# Reading a nanobody interface, swap by swap

The target is a bacterial DUF3375 domain-containing protein.

Target sequence: MNFDFATLDLLRQSHPAWRLLRSDHAPLVASFLQRVFIMPNVRVMAQADLAESLEDELFAMRESLGSDVFPKSALEYLNDWASTEKGWLRKFYVQGSDEPYFDLSPPTEKAITWLATLTQRSFVGTESRLLTLFELLKQMSEGSESGPQTRVAELHKRRDEIDREIEQILSGDIPLLDNTALKDRFQQITQLARELLSDFREVEHNF

Starting nanobody, numbered sequentially along the chain: EVQLVESGGGLVQAGGSLRLSCVASGILSSRYAHAWYRQPPGNERDWVATIFKDITDYADSVKGRFTVSRDNAKNTLYLQMNSLEPEDTATYYCWDSKHNIWGQGTLVTVSS

In silico complex, binder last:
């Protein structure tokens, strides 16, 4: 399987992790699911517990951002995130219980874990490049939904941002890290990106 | 705002035991997960144990030696550490998932 435009365009159209990364609600979804599933190593949650946790989060968001943000109920969001279209959660029933349970889909967990690595300020300049790469991936997804002129403008904007970061590095504006630390962190990021693409191919192959 | 304060760390010989406490300044709701992490010198924080309602879970490296518990009346999380080994040397942190907050940490040193 090649890392080429045609393959990535197919993944952009069909893969739930790509849909998460481009979603307007990605900050809510990713931060919430990371905190309730990934951080505490909780693999499965009953619907009542998960919905109560999300309701508390939505209440906090509405207090800080306005009462009209995130207008759906927690249960409506959970069912939406578990829908066939989203596929960010998996909803299932356990024998002996009337209550449904939820867990993270594997691609969603990997995407959130990768996003969490971006919030660590381990590499000055490197963090900027990773955020630029993430934004470029998001722009590739949005460009197929927009006209050609909009797509070109978006790519030029991304290129200009990359150029500005290169100028900052050349000017010596970043704190120095030793070469071994930089190499190790870049290798880790590259490996995570490859794992995400491998998971995309596995899902595509099965359907 | 809720704050978490860990205590009970110290120097102990291999094979010994310590009990860590994490006192919260507010109510620790059992409907949210609470966890212990540890950060060995020069390394990243590693998950150690979680308590969620009445369910506990442990990292493989500490399973059978460590026990996490919660006293709701005292708003306190505990980590009982038995059969300590030098590789258990780390700063131990408690974490509250509801507010995504950490305590300041307590240092545990296990000598050979």
């Amino acid at each position: 399987m090649n890392f080429d435009f045609a393959t990535l365009d197919l993944l952009r159209q069909s893969h739930p992790a790509w849909r998460l990364l481009r979603s307007d609600h990605a900050p809510l979804v990713a931060s919430f699911l990371q905190r309730v599933f990934i951080m505490p190593n909780v693999r499965v949650m009953a619907q009542a517990d998960l919905a109560e946790s999300l309701e508390d989060e939505l209440f906090a968001m509405r207090e800080s951002l306005g009462s009209d943000v995130f207008p759906k109920s927690a249960l409506e969001y959970l069912n939406d995130w578990a829908s066939t279209e989203k596929g960010w959660l998996r909803k299932f029933y356990v024998q002996g219980s009337d209550e449904p349970y939820f867990d993270l889909s594997p691609p969603t967990e990997k995407a959130i874990t990768w996003l969490a690595t971006l919030t660590q300020r381990s590499f000055v300049g490197t963090e900027s490049r990773l955020l630029t790469l993430f934004e470029l991936l998001k722009q590739m997804s949005e460009g197929s939904e927009s006209g050609p002129q909009t797509r070109v403008a978006e790519l030029h904007k991304r290129r200009d941002e990359i150029d500005r970061e290169i100028e900052q590095i050349l000017s010596g504006d970043i704190p120095l890290l030793d070469n071994t630390a930089l190499k190790d962190r870049f290798q880790q990021i590259t490996q995570l990106a490859r794992e995400l693409l491998s998971d995309f191919r596995e899902v595509e192959h099965n359907f | 705002e809720v704050q978490l304060v860990e205590s009970g760390g110290g120097l102990v010989q291999a094979g010994g035991s310590l009990r860590l406490s994490c006192v919260a300044s507010g109510i620790l709701s059992s409907r949210y997960a609470h966890a212990w992490y540890r950060q060995p010198p020069g390394n990243e924080r590693d998950w150690v144990a979680t308590i969620f309602k009445d369910i506990t879970d442990y990292a493989d490296s500490v399973k059978g030696r460590f026990t996490v518990s919660r006293d709701n009346a005292k708003n306190t999380l505990y980590l009982q550490m038995n059969s300590l080994e030098p590789e258990d040397t780390a700063t131990y942190y408690c974490w509250d998932s509801k507010h995504n907050i950490w305590g300041q940490g307590t240092l545990v040193t296990v000598s050979s």

Every structure and outcome here is inferred from computer predictions, and none is measured.

## S97R

Q: Is the S97R variant predicted to be a stronger binder than the starting design, our first reference?

A: No, far weaker. In CDR3, S97 uses its backbone to hydrogen-bond with target R35. With arginine there, the nanobody has no reliable placement. A long, positive side chain beside the target's own arginine may be unwelcome.

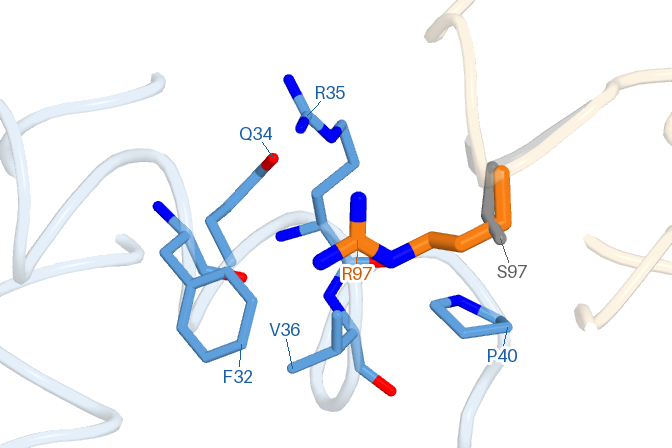
S97R on the earlier pose near target R35, V36 and P40, with the old side chain gray, the new one orange and target residues blue. These views use one predicted model apiece and draw its polar contacts as dashes; the text counts only contacts that most of the models share.

## Y32I

Q: If we introduce Y32I, should we expect the binder to improve?

A: No, expect a steep decline. Y32 in CDR1 rests against target S53 and hydrogen-bonds to target D56. The variant yields no trustworthy complex, perhaps because isoleucine offers neither a ring nor a polar group to this polar surface.

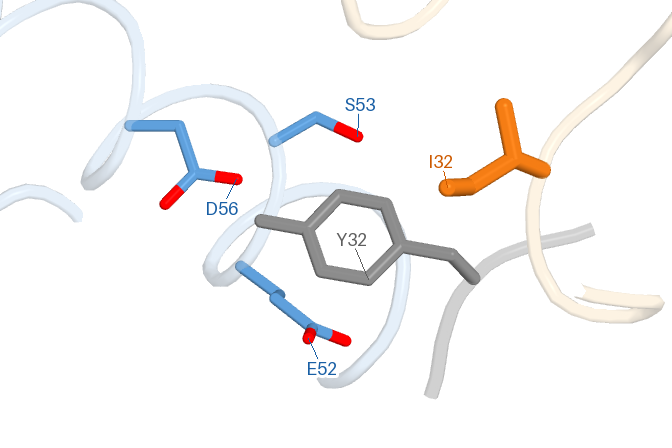
Y32I beside target E52, S53 and D56.

## T50S + N100L

Q: With T50S + N100L, is the nanobody modelled to hold the target as well as before?

A: No, it is predicted to hold on much less well. T50 in CDR2 hydrogen-bonds to the backbone of target P40, and N100 in CDR3 lies against target R35. Serine drops a methyl group and leucine replaces a polar amide. No dependable pose emerges, and either swap could be responsible.

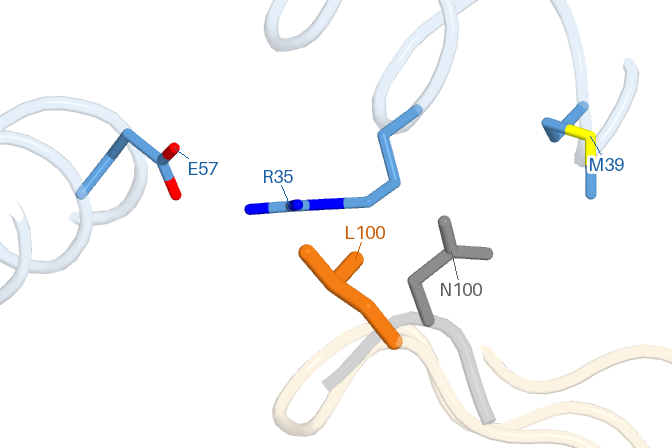
N100L on the earlier pose, near target R35, M39 and E57.

## R31K

Q: Would you expect R31K to help this binder engage the target?

A: No, predicted engagement seems unaffected. Like arginine, lysine at this CDR1 position leans on target E52 and forms a salt bridge with it, so the swap appears conservative. The pose shifts and framework Y37 gains contact with target M39, but the reference keeps R31.

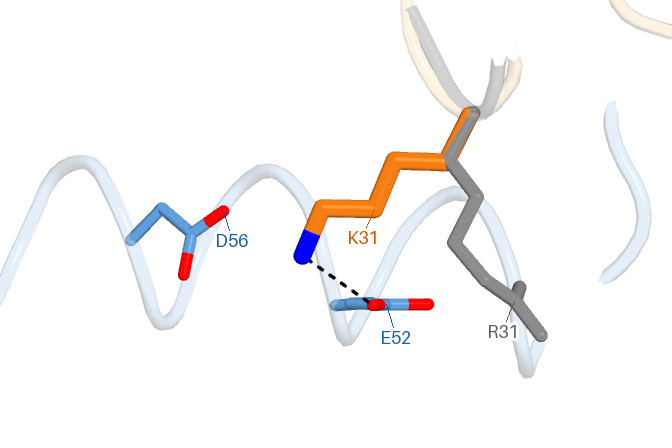
R31K near target E52 and D56, with the old binder laid onto the new pose.

## R31L + S97Y

Q: Is R31L + S97Y computed to bind more strongly than the reference?

A: No, far more weakly. Leucine cannot reproduce R31's salt bridge to target E52, and tyrosine puts a bulky ring where S97 meets target R35. The complex cannot be placed with confidence, and we cannot divide the blame between the swaps.

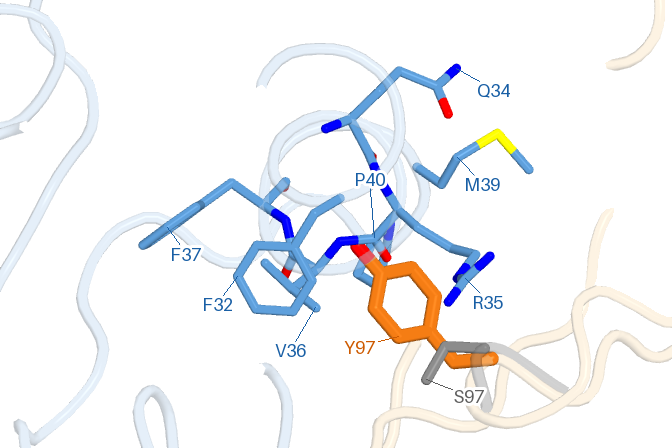
S97Y on the earlier pose, among target R35, V36, M39 and P40.

## S97M

Q: Should we expect an improvement from S97M?

A: Yes, improvement is expected. Where serine offered a backbone hydrogen bond to target R35, methionine settles against target R35 and V36, and the pose shifts. A flexible, uncharged side chain may fit this partly hydrophobic spot where charged arginine or a rigid ring struggles. This variant becomes the reference.

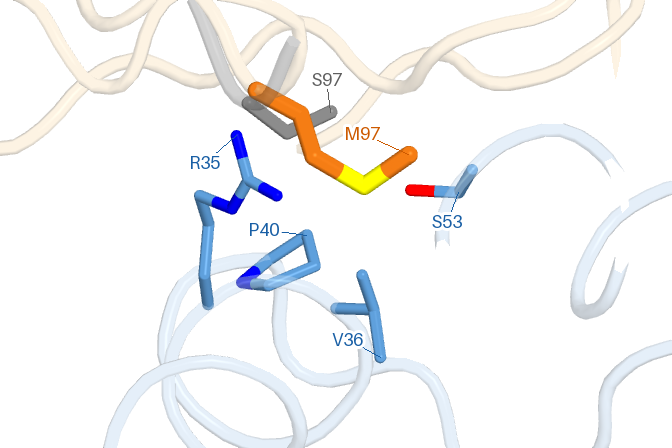
S97M near target R35 and V36, with the old binder laid onto the new pose.

## F52Y

Q: Does the F52Y variant keep its predicted hold on the target?

A: Yes, and it is modelled to hold far better. F52 in CDR2 lies against target M45 and D49. Tyrosine keeps that packing and adds hydrogen bonds to target D49 and the backbone of target A46, so its hydroxyl probably anchors the ring.

The pose shifts, letting R31 bridge to target D49 and hydrogen-bond to the backbone of target A48. Y32 loses its packing with target S53, as does M97 with target R35. F52Y joins the reference.

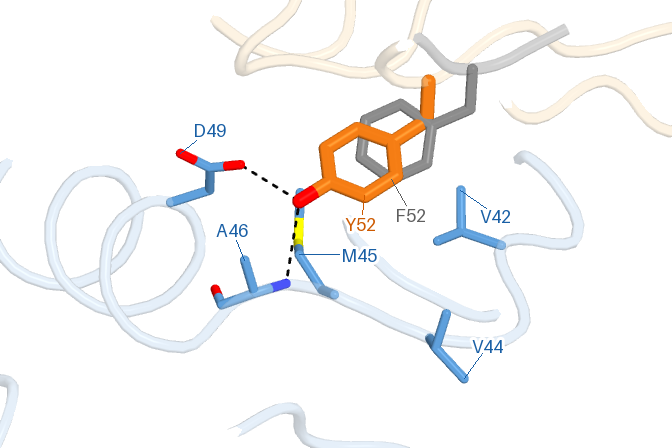
F52Y beside target M45, A46 and D49.

## R31D + A33V

Q: Would you expect R31D + A33V to aid engagement?

A: No, the prediction is about the same. Aspartate gives up R31's backbone bond and its salt bridges to target D49 and E52, placing like charges together at target D49. Nearby in CDR1, valine sits against target P40 and V42, which A33 only grazed. That packing, with a new bridge from binder K98 to target E52, may offset the losses. Neither swap is kept.

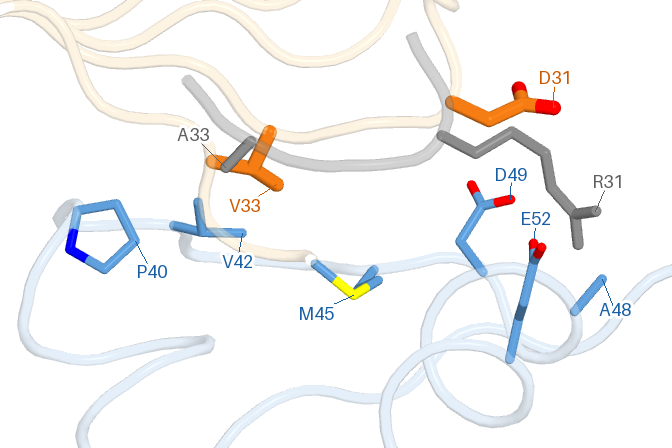
R31D + A33V near target P40, V42, D49 and E52.

## Y32H

Q: Is Y32H a stronger binder than the reference, as predicted?

A: No, roughly equivalent. Y32 now hydrogen-bonds to target E52 and D56. Histidine instead rests against target E52 and bonds to target S53, while binder K98 bridges to target E52. Given the isoleucine result, a polar ring may be what this position needs. The reference keeps Y32.

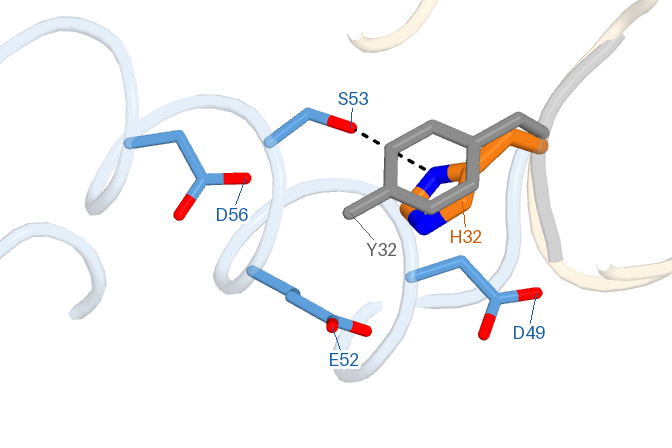
Y32H beside target E52, S53 and D56.

## Y52F + K53R

Q: If we introduce Y52F + K53R, should the binder improve?

A: No, expect a large decline. In CDR2, arginine preserves K53's salt bridge to target D49. Phenylalanine keeps the ring's packing but loses the hydrogen bonds to target A46 and D49. The pose shifts, and R31 lets go of target A48 and D49. Since this reverses F52Y, the missing hydroxyl is the likelier cause.

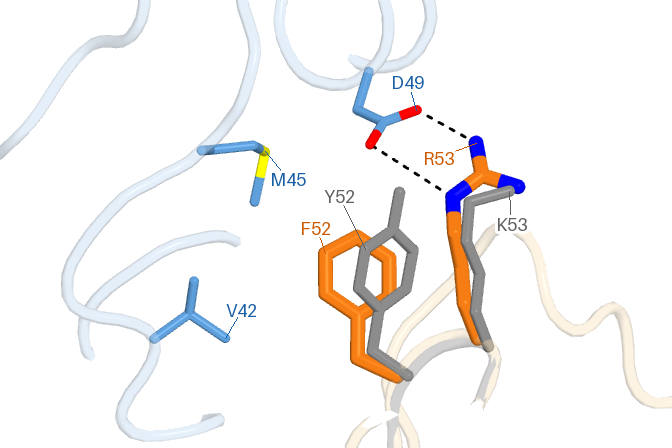
Y52F + K53R near target V42, M45 and D49, with the old binder laid onto the new pose.

## K53R + D57Y

Q: Is K53R + D57Y predicted to hold the target as well as before?

A: Yes, and even better. R53 keeps the bridge to target D49 and adds another to target E99. Also in CDR2, D57 had a hydrogen bond to target N41, whereas Y57 lies along target V42 and R43 and bonds to the latter's backbone. Y52 gains contact with target V42 too. Either the broader charge pairing or the added ring could explain the gain, and both swaps enter the reference.

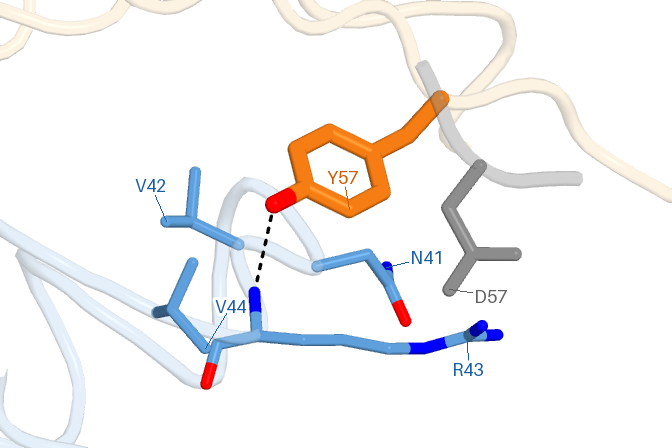
D57Y beside target N41, V42, R43 and V44.

## R31Y

Q: Would you expect R31Y to help engagement?

A: No, it should hinder it. Tyrosine still touches target D49, but the salt bridges to target D49 and E52 disappear, along with the backbone bond to target A48. Y32 also loses its bond to target E52. A ring seems a poor substitute for these polar links when nothing compensates.

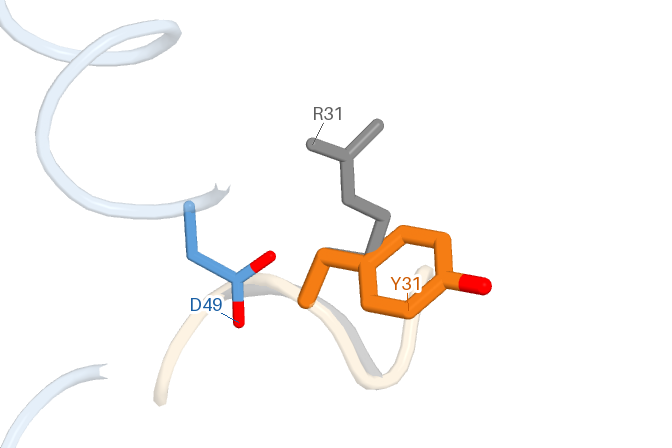
R31Y beside target D49, with the old binder laid onto the new pose.

## R31S + Y52F

Q: Does R31S + Y52F beat the reference in predicted binding strength?

A: No, it is far weaker. Serine only brushes target E52, forfeiting R31's bonds, and phenylalanine again cannot hydrogen-bond to target A46 or D49. As the pose shifts, R53 loses its bridge to target E99. Both swaps strip polar links from around target D49, so both may contribute.

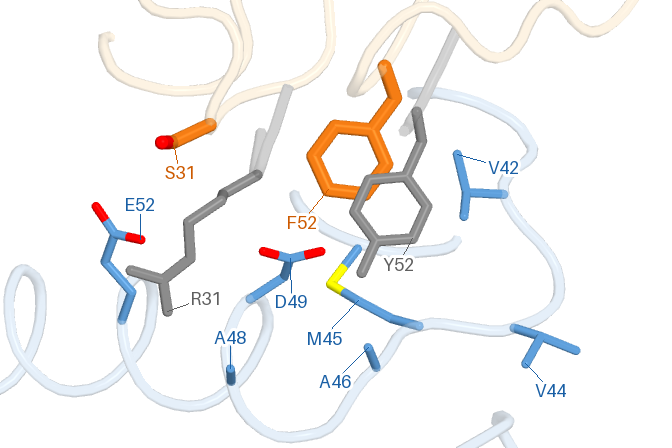
R31S + Y52F near target M45, A46, A48, D49 and E52.

## R31L + W95F

Q: Should we expect R31L + W95F to improve the binder?

A: No, expect a sharp decline. Leucine scarcely reaches target D49 and makes none of R31's polar links. In CDR3, W95 spans target R35, M39 and P40, while the smaller phenylalanine meets only M39. Y32 loses its bond to target D56. New contacts, including R53 with target Y101 and K98 with target E52, evidently do not make up the difference.

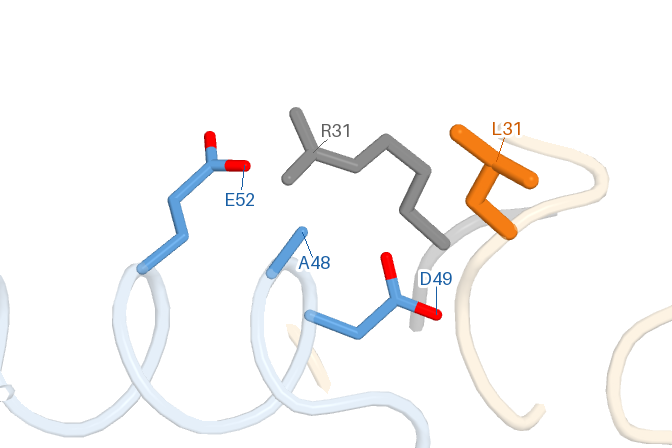
R31L near target A48, D49 and E52.

## Y52E

Q: Does the modelled Y52E variant hold on as well as the reference?

A: No, its predicted hold is much poorer. Glutamate only skims target V42 and M45, losing both the ring's packing and the hydroxyl's bonds. Its negative charge probably also suits the neighbourhood of target D49 badly. The pose shifts, and R31 again parts from target A48 and D49.

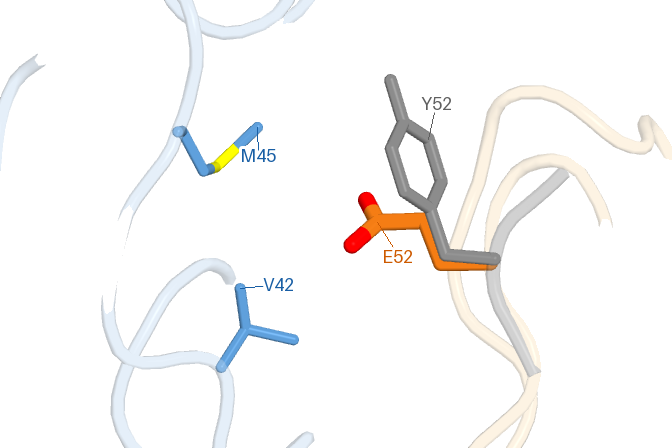
Y52E near target V42 and M45, with the old binder laid onto the new pose.

## R31I + K98G

Q: Would you expect R31I + K98G to help the binder engage?

A: No, predicted engagement suffers. Isoleucine touches target D49 and E52 without pairing with their charges. K98 in CDR3 had only glancing contact with target R35 and D56, and glycine has no lasting contact. Losing arginine is the more obvious cost, though glycine could also loosen the loop.

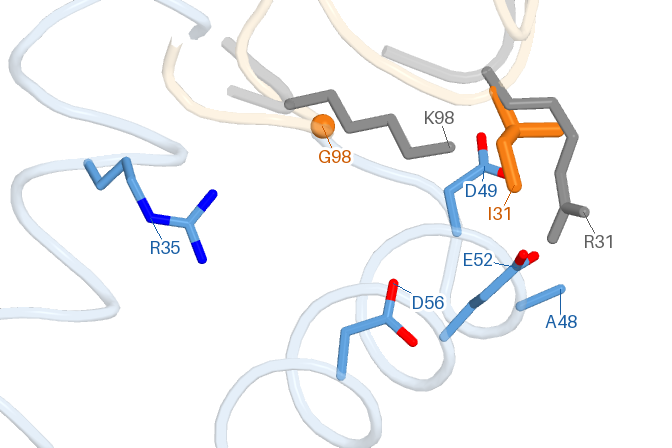
R31I + K98G near target R35, D49, E52 and D56.

## R31L

Q: Is R31L alone predicted to bind more strongly than the reference?

A: No, more weakly. Leucine rests against target D49 but loses the salt bridges and the backbone bond to target A48. The decline is smaller than with R31L + W95F, which suggests that losing the tryptophan carries its own cost.

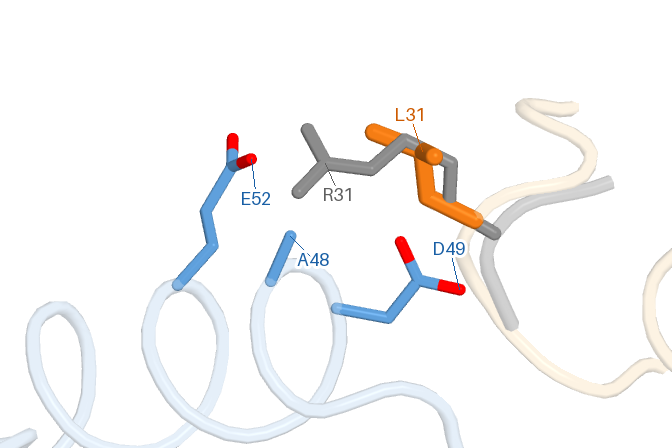
R31L beside target A48, D49 and E52.

## What this target wants

The best design carries S97M + F52Y + K53R + D57Y. It is predicted to bind far better than the start, with a confidently modelled interface.

Final sequence: EVQLVESGGGLVQAGGSLRLSCVASGILSSRYAHAWYRQPPGNERDWVATIYRDITYYADSVKGRFTVSRDNAKNTLYLQMNSLEPEDTATYYCWDMKHNIWGQGTLVTVSS

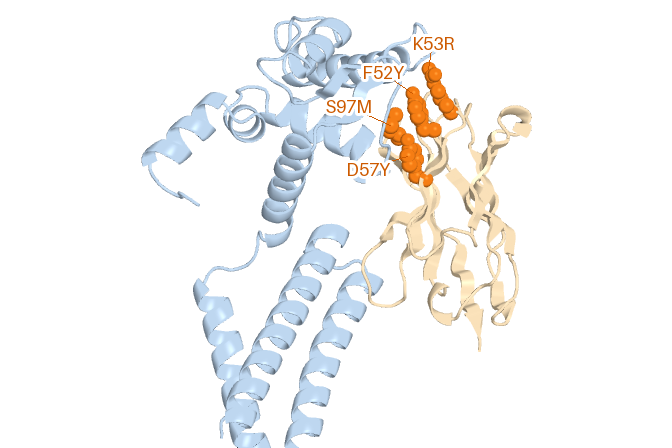
The final complex, with the target pale blue, the binder pale orange and the changed side chains as orange spheres.

Along the target's acidic helix, at D49, E52 and D56, the predictions favor hydrogen-bond donors and positive charge. Binder position 52 is the clearest case, needing tyrosine's ring and hydroxyl together. Position 32 suits tyrosine or histidine. Position 31 does well with arginine, and lysine matches it in the starting design. Charge there is not an absolute requirement, since aspartate is tolerated alongside A33V.

Across target R35 to R43, the predictions favor close packing and bonds to the backbone. That means flexible methionine at binder position 97 and broad tryptophan at 95. Binder R53 and Y57, favored as a pair, extend the interface to target E99 and R43. Binder Y37, W47, T50, N100 and W102 also contact this stretch, though none is tested alone.

The predictions argue against phenylalanine or glutamate at binder position 52, isoleucine at 32, arginine at 97, and hydrophobic replacements at 31. They also disfavor T50S + N100L and R31L + S97Y, where the individual contributions remain unresolved.